# A nanobody against a Clostridium carboxypeptidase regulatory-like domain-containing protein

A phenylalanine, flanked in sequence by nearby tyrosines, marked the site examined here on a carboxypeptidase regulatory-like domain-containing protein from Clostridium. Its ring projected from a surface made mostly of β-strands, which also offered a run of threonines and a loop glutamate.

Target sequence: MKNYNYKSYFKEVIIRGKVCYENGYPVQNAVVFLEAYFPYKNRSNQIKYHKKFCGYTTTDYNGEFYCFIYDIRYYYKIKVFNNKLNKFKNLSYRICLN

Starting nanobody (VHH): QLQLVESGGGLVQAGGSLRLSCTASGFSHLMGWFRQGPGKEREFVASIITRVGKTNYADSVKGRFTISRDNAKNTLYLQMNSLKSEDTAVYYCAALKRGLAFSPSSESSYDYWGKGTRVTVSS

The two are predicted to dock like this:
């Protein structure tokens, strides 16, 4: 009766990101954090979220990073902090996800 | 504690081939090969994202080196063909086990490292 296919329940997802300055040049060595938010109900039947740290990395020479996600049912937040060692330290930057 | 043990290094003539192996004591999300030549900084060679099999290569080895993995054995391979003297280095197996964010070519993404295996390419 209990015929669960573990892999069919969870969808493995790879998110490819790139961090670029406004002029399009890559932001190298930026620190990237991955956090997951999963819901629960408290005693008052209100929906709250637990935050779980899922890891960190730094962007490579092309400003790129990856996140590997097992459970797509949760919210995920990607936080990026620019490393001041980059030569365009005074420019704004953006995250592009694929 | 993930343990990584490399093997397969040795002396080979230019134009020859070698196959490196790395046996891991458990599962990891990302595995890769790095190398350090004499007087040089350690550099990225190749990586594989274990669950989906996506590979990445340094430009200097594209078309000559092939990374692969046997998931059942937790064993990583590096097939090195058309070897050049510039490929002389200590080759390190590396793995990411604890985190889910990574940059495959970045040394800092890997939290476990083997002791290395020496490859010498003679001309």
């Amino acid at each position: 009766m209990k015929n669960y296919n573990y892999k069919s329940y969870f969808k493995e997802v790879i998110i490819r990101g790139k961090v670029c300055y406004e002029n399009g040049y890559p932001v190298q060595n930026a620190v990237v954090f991955l956090e997951a938010y999963f819901p629960y109900k408290n005693r008052s039947n209100q929906i709250k979220y637990h935050k779980k740290f899922c890891g960190y990395t730094t962007t490579d020479y092309n400003g790129e990073f990856y996140c590997f996600i097992y459970d797509i049912r949760y919210y995920y937040k990607i936080k990026v902090f620019n490393n001041k060692l980059n030569k365009f330290k005074n420019l704004s930057y953006r995250i592009c996800l694929n | 504690q993930l343990q990584l043990v490399e093997s397969g290094g040795g002396l080979v003539q230019a134009g020859g081939s070698l196959r490196l192996s790395c046996t891991a004591s458990g599962f990891s999300h990302l595995m890769g090969w790095f190398r350090q030549g004499p007087g040089k900084e350690r550099e990225f060679v190749a990586s594989i994202i274990t669950r989906v099999g996506k590979t990445n290569y340094a430009d200097s080895v594209k078309g000559r080196f092939t990374i692969s993995r046997d998931n059942a054995k937790n064993t990583l391979y590096l097939q090195m063909n058309s070897l050049k003297s510039e490929d002389t280095a200590v080759y390190y197996c590396a793995a990411l086990k604890r985190g889910l964010a990574f940059s495959p070519s970045s040394e800092s993404s890997y939290d476990y490292w083997g002791k290395g295996t020496r490859v010498t390419v003679s001309s």

Structures and binding effects alike were predicted by computation, and none was measured experimentally. Residues are numbered sequentially along each chain, without an antibody numbering scheme.

At the start, binder L100 and F102 formed backbone-to-backbone hydrogen bonds with the target, the former with C54 and F68 and the latter with Y66. Binder S103, S108 and S109 hydrogen-bonded to the threonine stretch, while binder R51 formed a salt bridge with target E12. Each round applied swaps to the running best, and they were kept only if the variant ranked higher.

## Round 1: L100F/F102M

L100F/F102M was predicted to impair binding severely. Binder L100 had rested against target C54, F68 and Y70, and binder F102 against target Y66, but the variant could not be placed reliably. Both replacements were hydrophobic, suggesting that shape mattered at one or both positions.

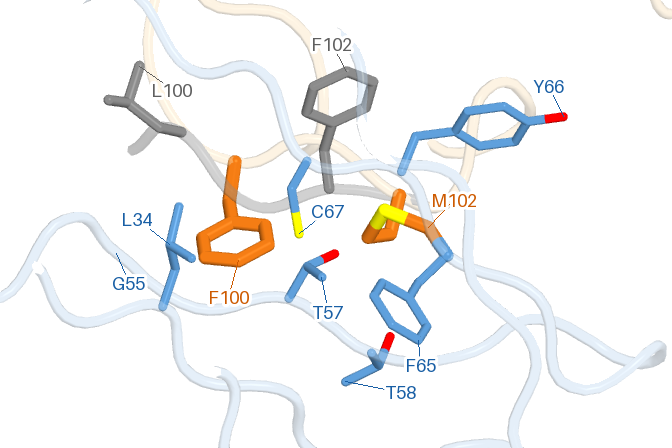
L100F/F102M, with old side chains in gray, new ones in orange, and target residues including L34, T57 and Y66 in blue. Each close-up shows one of several predicted models, with close polar atoms joined by dashes; the text goes by what most predictions agree on, which may be fewer bonds.

## Round 2: L100G/S103Y

The L100G/S103Y variant was expected to be a weaker binder, and its pose was uncertain. Glycine removed the leucine side chain, while tyrosine put a large ring where binder S103 had hydrogen-bonded to target T57 and the backbone of T58 and E64. Either lost packing or crowding could have been responsible.

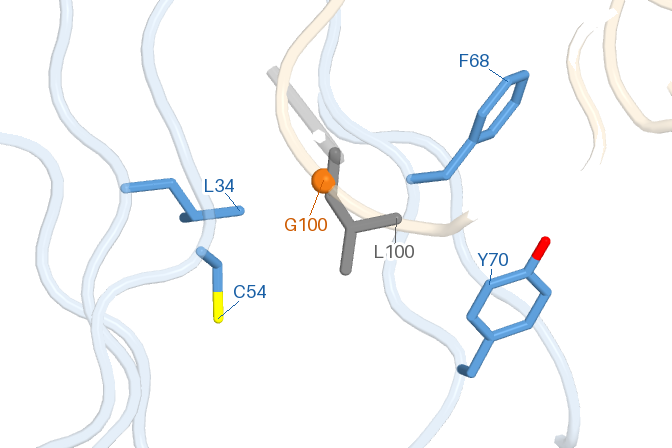
L100G beside target L34, C54, F68 and Y70.

## Round 3: A101E/F102N/S108A

A101E/F102N/S108A brought a large predicted loss. It introduced a charge where alanine had met target Y56 and T57, removed the ring lying against target Y66, and deleted a hydroxyl bonded to target T58. No dependable complex emerged, and the effects could not be separated.

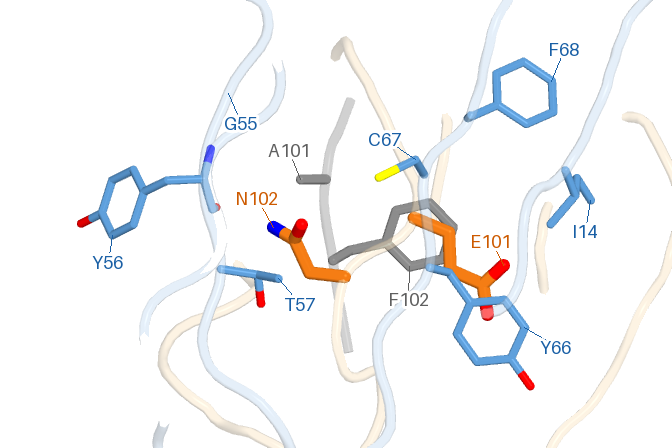
A101E/F102N laid onto the earlier pose, near target Y56, T57, Y66 and F68.

## Round 4: S109I

S109I was predicted to be strongly deleterious. Binder S109 had formed a hydrogen bond with target T57, which an isoleucine side chain cannot make. The variant had no well-defined pose, so the missing hydroxyl and the added bulk both remained possible causes.

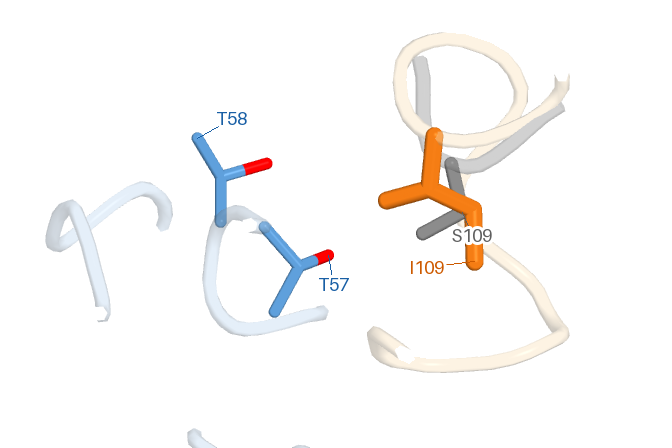
S109I superimposed on the earlier pose, beside target T57 and T58.

## Round 5: A101S

With A101S, the nanobody was expected to be a much weaker binder. The alanine had nestled against target Y56 and T57, and adding just a hydroxyl left the binding geometry unresolved. The position probably had little spare room, or no partner for a buried polar group.

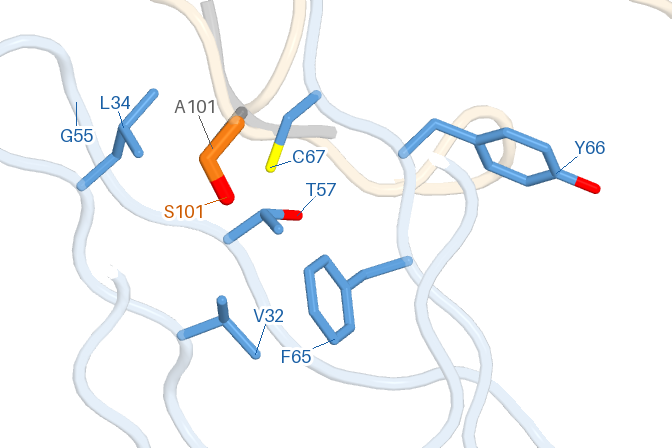
A101S among target V32, L34, G55, T57 and C67.

## Round 6: H29R/R51K/P104W

H29R/R51K/P104W was predicted to improve binding and became the running best. Binder H29 had only grazed target F68, whereas R29 lay against that ring and formed a salt bridge with target E12. Binder position 51 gave up its own bridge, with lysine making only slight contact with E12.

Binder W104 kept proline's packing against target Y66 and added a hydrogen bond to it. Elsewhere, binder S106 gained a hydrogen bond to target T58, and binder V52 drew away from target I14. Arginine and tryptophan each combine a broad surface with hydrogen-bond donation, which plausibly suited this site, although no swap was tested alone.

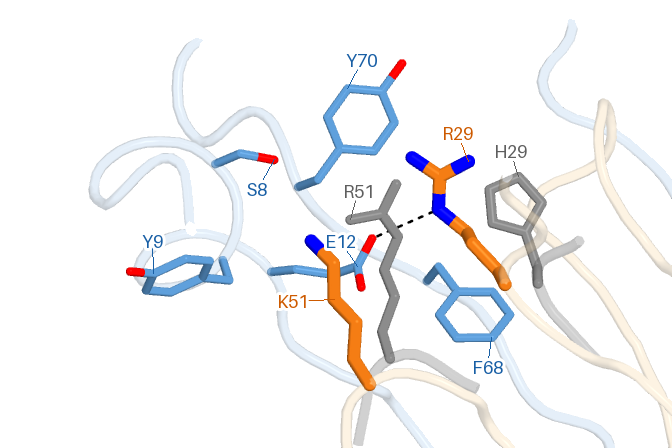
H29R/R51K near target E12, F68 and Y70.

## Round 7: R29L/V52K

A large predicted loss followed R29L/V52K. Leucine could not preserve the salt bridge from binder R29 to target E12, and lysine brought a charge where valine had brushed the hydrophobic target I14. Without a trustworthy pose, neither swap could be singled out from this variant.

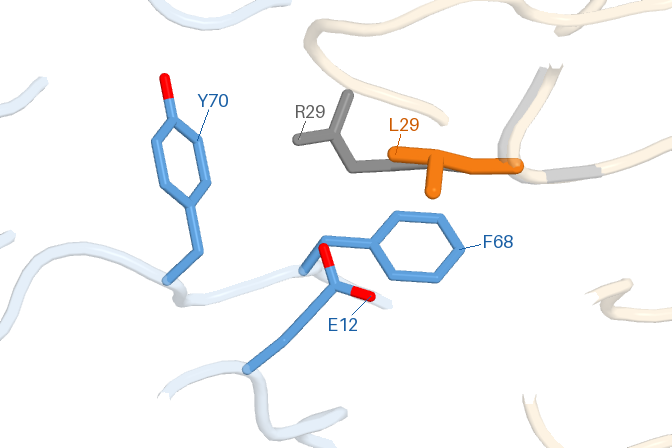
R29L laid onto the earlier pose, with target E12, F68 and Y70.

## Round 8: K51R/W104R/S106N

K51R/W104R/S106N was predicted to impair binding greatly. Binder R51 regained its salt bridge with target E12, and binder R104 bridged to target E64 while still packing against and hydrogen-bonding to Y66. Binder N106 kept a bond to target T58, added bonds to the backbone of T58 and T59, and leaned on D60.

Binder I49 and K54 also gained contact with target Y66, although I49 left target I14. These contacts did not explain the result: a longer inventory of polar interactions was no guarantee of stronger predicted binding.

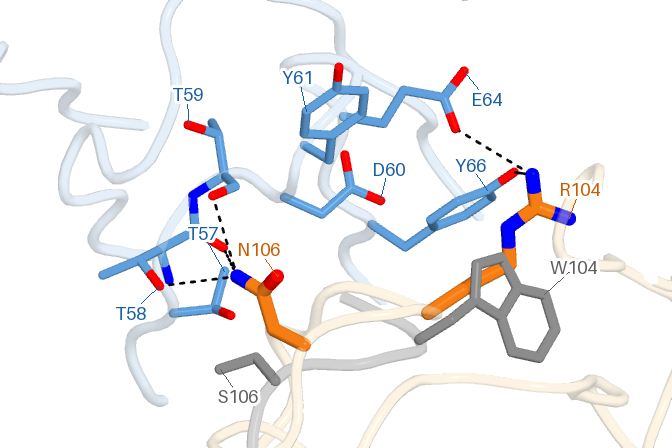
W104R/S106N with target T58, T59, D60, E64 and Y66.

## Round 9: K51R/L96P/W104P

K51R/L96P/W104P was expected to give a far weaker binder. Like the lysine before it, binder R51 only skimmed target E12. Binder P104 still met target Y66 but lacked tryptophan's hydrogen bond, and the bond from binder S106 to target T58 disappeared. Binder P96 lost leucine's faint contact with target F68 and might also have strained the base of the binding loop.

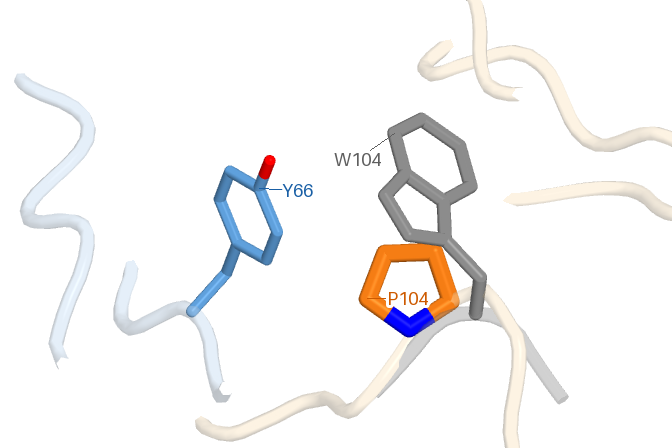
W104P beside target Y66.

## Round 10: R29L

On its own, R29L was predicted to be highly deleterious. Arginine had engaged target E12 and F68, whereas the leucine variant found no convincing placement. The starting design had managed with histidine here, but binder R51 had then supplied the salt bridge. Together, these results suggested that target E12 needed a well-placed positive partner.

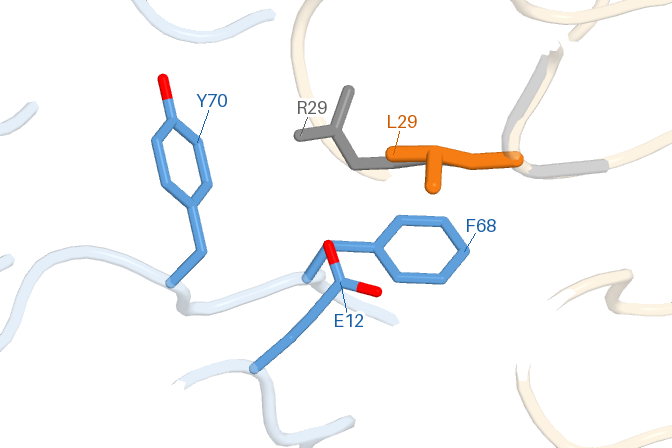
R29L superimposed on the earlier pose, near target E12, F68 and Y70.

## Round 11: R29F/L100S/W104Q

For R29F/L100S/W104Q, the predicted loss was large. The swaps removed the charge facing target E12, shortened the side chain against target C54, F68 and Y70, and took the indole away from target Y66. The modelled complex was too uncertain to show which change mattered most.

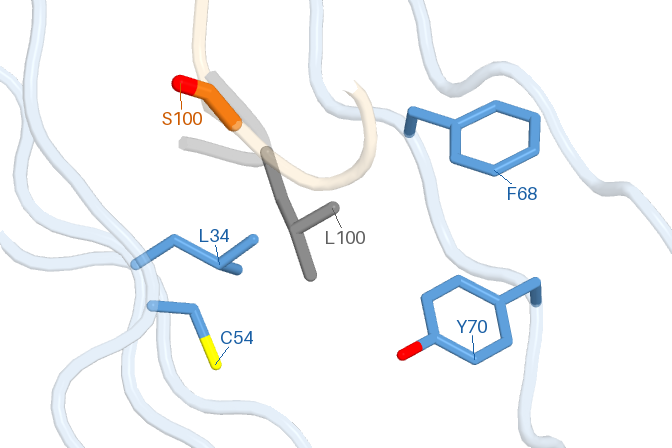
L100S with target L34, C54, F68 and Y70.

## Round 12: A101Y

A101Y was predicted to impair binding sharply. A large ring replaced the methyl group next to target Y56 and T57, and no reliable pose remained. Since even serine had fared badly, a tight space was the simplest inference.

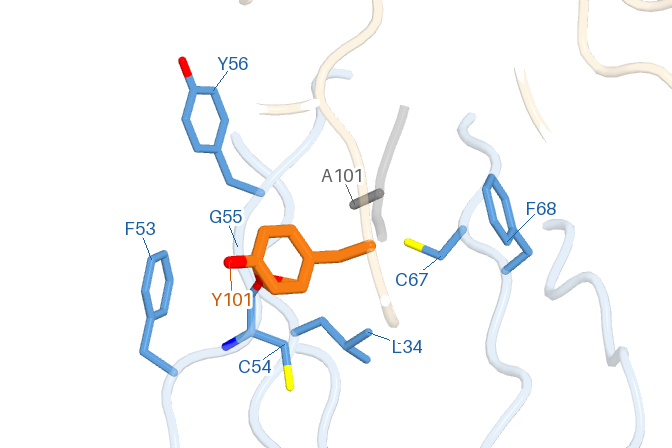
A101Y among target L34, C54, G55, Y56 and F68.

## Round 13: L100Q

L100Q produced a predicted gain and joined the round 6 swaps in the running best. Glutamine retained the backbone bonds to target C54 and F68 and the packing against C54, F68 and Y70. It also reached target L34 and made a side-chain hydrogen bond to the backbone of F68, while binder L30 and L96 settled against that phenylalanine.

Glutamine's methylene groups apparently stood in for leucine's nonpolar surface, while its amide satisfied a backbone group that leucine's side chain could not.

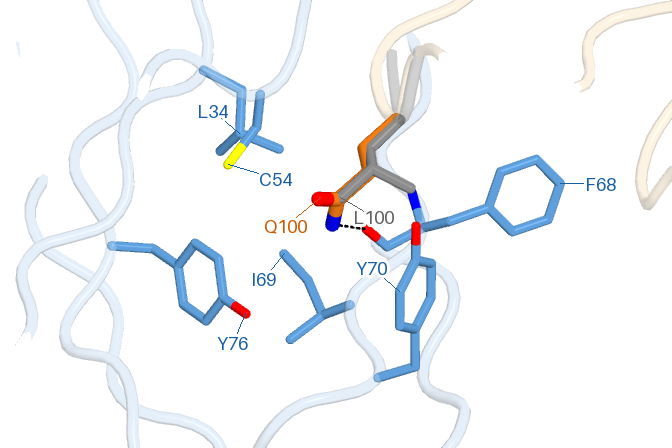
L100Q beside target L34, C54, F68 and Y70.

## Round 14: Q100Y/A101G

The Q100Y/A101G variant was expected to be a much weaker binder. A bulky ring replaced the amide bonded to target F68, and glycine removed the methyl group beside target Y56 and T57. The pose was indeterminate, leaving crowding, lost packing and a more flexible loop as candidate explanations.

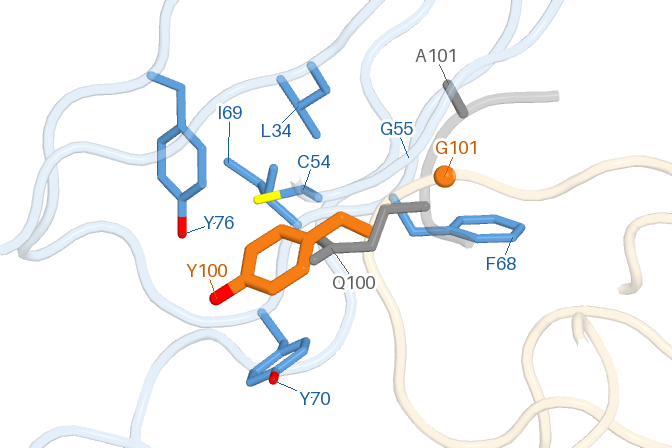
Q100Y/A101G near target L34, C54, G55, F68 and Y70.

## Round 15: S109Y

S109Y led to a steep predicted loss. Serine had hydrogen-bonded to target T57, but the tyrosine variant could not be positioned with confidence. Tyrosine carries its hydroxyl much farther from the backbone, so this result and the earlier one with isoleucine both pointed to a need for a short side chain, probably a polar one.

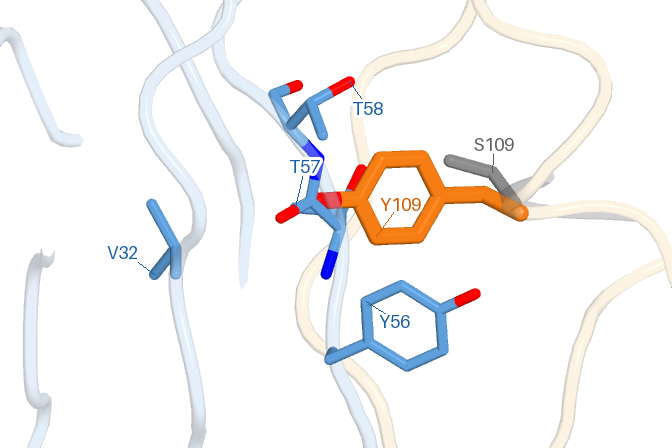
S109Y laid onto the earlier pose, with target V32, Y56, T57 and T58.

## Round 16: R29Y/Q100L/W104Q

R29Y/Q100L/W104Q was predicted to be severely deleterious. It removed the arginine paired with target E12, the amide bonded to target F68 and the indole against target Y66, and yielded no credible pose. Leucine at binder position 100 had supported a defined complex earlier, so the other swaps probably contributed.

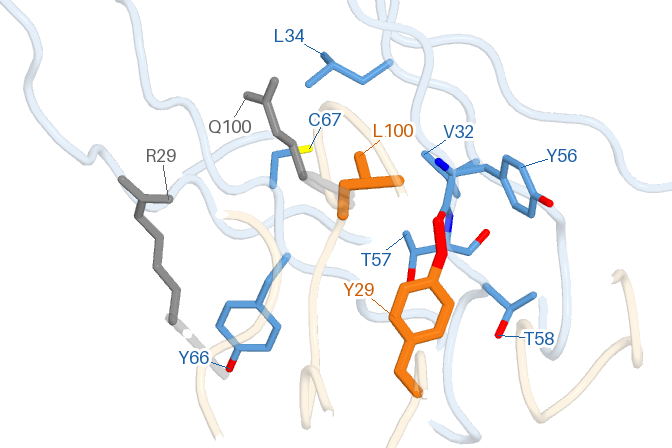
R29Y/Q100L, with target L34, Y56, T57 and Y66 among the residues drawn.

## Round 17: I49T/S106I

I49T/S106I was predicted to be beneficial, and both swaps entered the running best. Binder T49, β-branched like isoleucine, preserved the packing against target I14 and F68. Binder S106 by then only brushed target T57 and T58, and isoleucine extended that light contact to T59 and D60.

Binder K51 lost a salt bridge to target E12 that it had formed in the previous running best, while binder R29 kept its own. The contacts offered no clear reason for the gain.

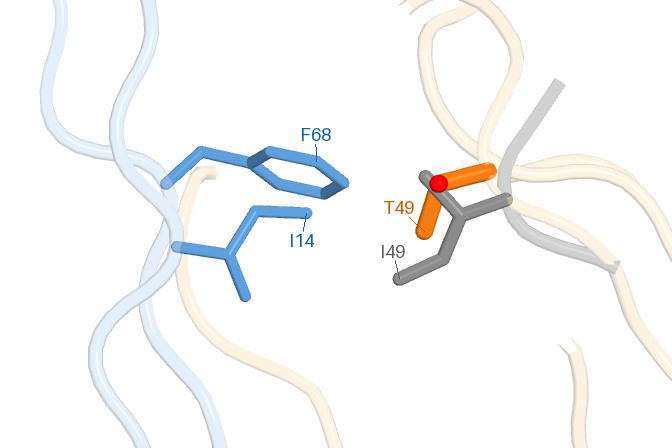
I49T beside target I14 and F68.

## Round 18: Q100M/S103T/I106Y

Q100M/S103T/I106Y was predicted to impair binding substantially, and the nanobody shifted on the target. Binder M100 still met target L34 and C54 but lost glutamine's hydrogen bonds and its packing against F68 and Y70. Binder T103 kept only a glancing contact with target T57 in place of serine's bonding network.

Binder Y106 lightly touched target Y56 and T58, and the bridge from binder R29 to target E12 broke. Disturbed hydrogen bonding at positions 100 and 103 might have let the loop slip, though the swaps were not separated.

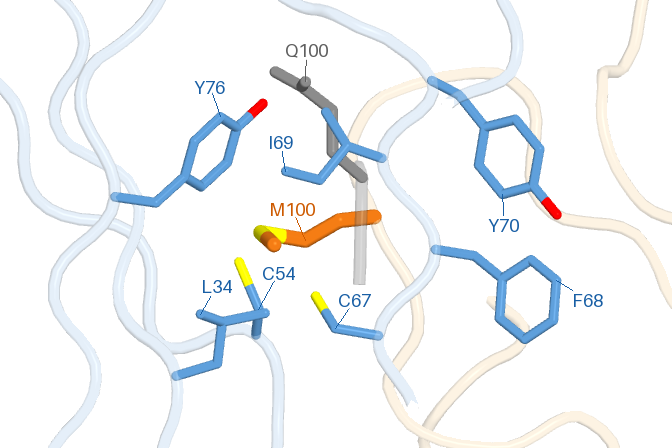
Q100M with the old binder laid onto the new pose, near target L34, C54, F68 and Y70.

## The final design

The best design overall came from round 17 and carried H29R/I49T/R51K/L100Q/P104W/S106I. It was expected to be a far stronger binder than the starting nanobody, and its interface was modelled with confidence.

Final sequence: QLQLVESGGGLVQAGGSLRLSCTASGFSRLMGWFRQGPGKEREFVASITTKVGKTNYADSVKGRFTISRDNAKNTLYLQMNSLKSEDTAVYYCAALKRGQAFSWSIESSYDYWGKGTRVTVSS

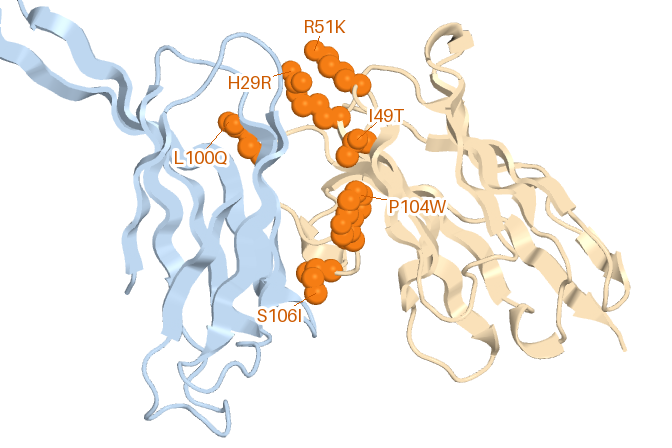
The whole final complex, with the target in pale blue, the binder in pale orange and side chains that differ from the start as orange spheres.

## What this target wants from a binder

The predictions favored a binder loop whose backbone, at positions 100 and 102, paired with target C54, F68 and Y66. Glutamine was preferred to leucine at binder position 100, where it combined packing with an extra hydrogen bond. Alanine at 101 and serine at 109 fared much better than the larger residues tried. Binder F102 and W104 against target Y66, and binder S103 against the threonine stretch, also carried the interface, although the evidence for them came from combined swaps.

Target E12 appeared to call for a positive partner, supplied in the end by binder R29. That arginine also covered target F68, alongside binder L30, T49 and L96. Threonine at binder position 49 and isoleucine at 106 were favored as a pair, for reasons that stayed unclear.

The predictions argued against removing the charge of binder R29, enlarging the small residues at 101, 103 and 109, or giving up the rings at 102 and 104. Variants with an aromatic or very small residue at 100 also ranked poorly, always in combination with other swaps.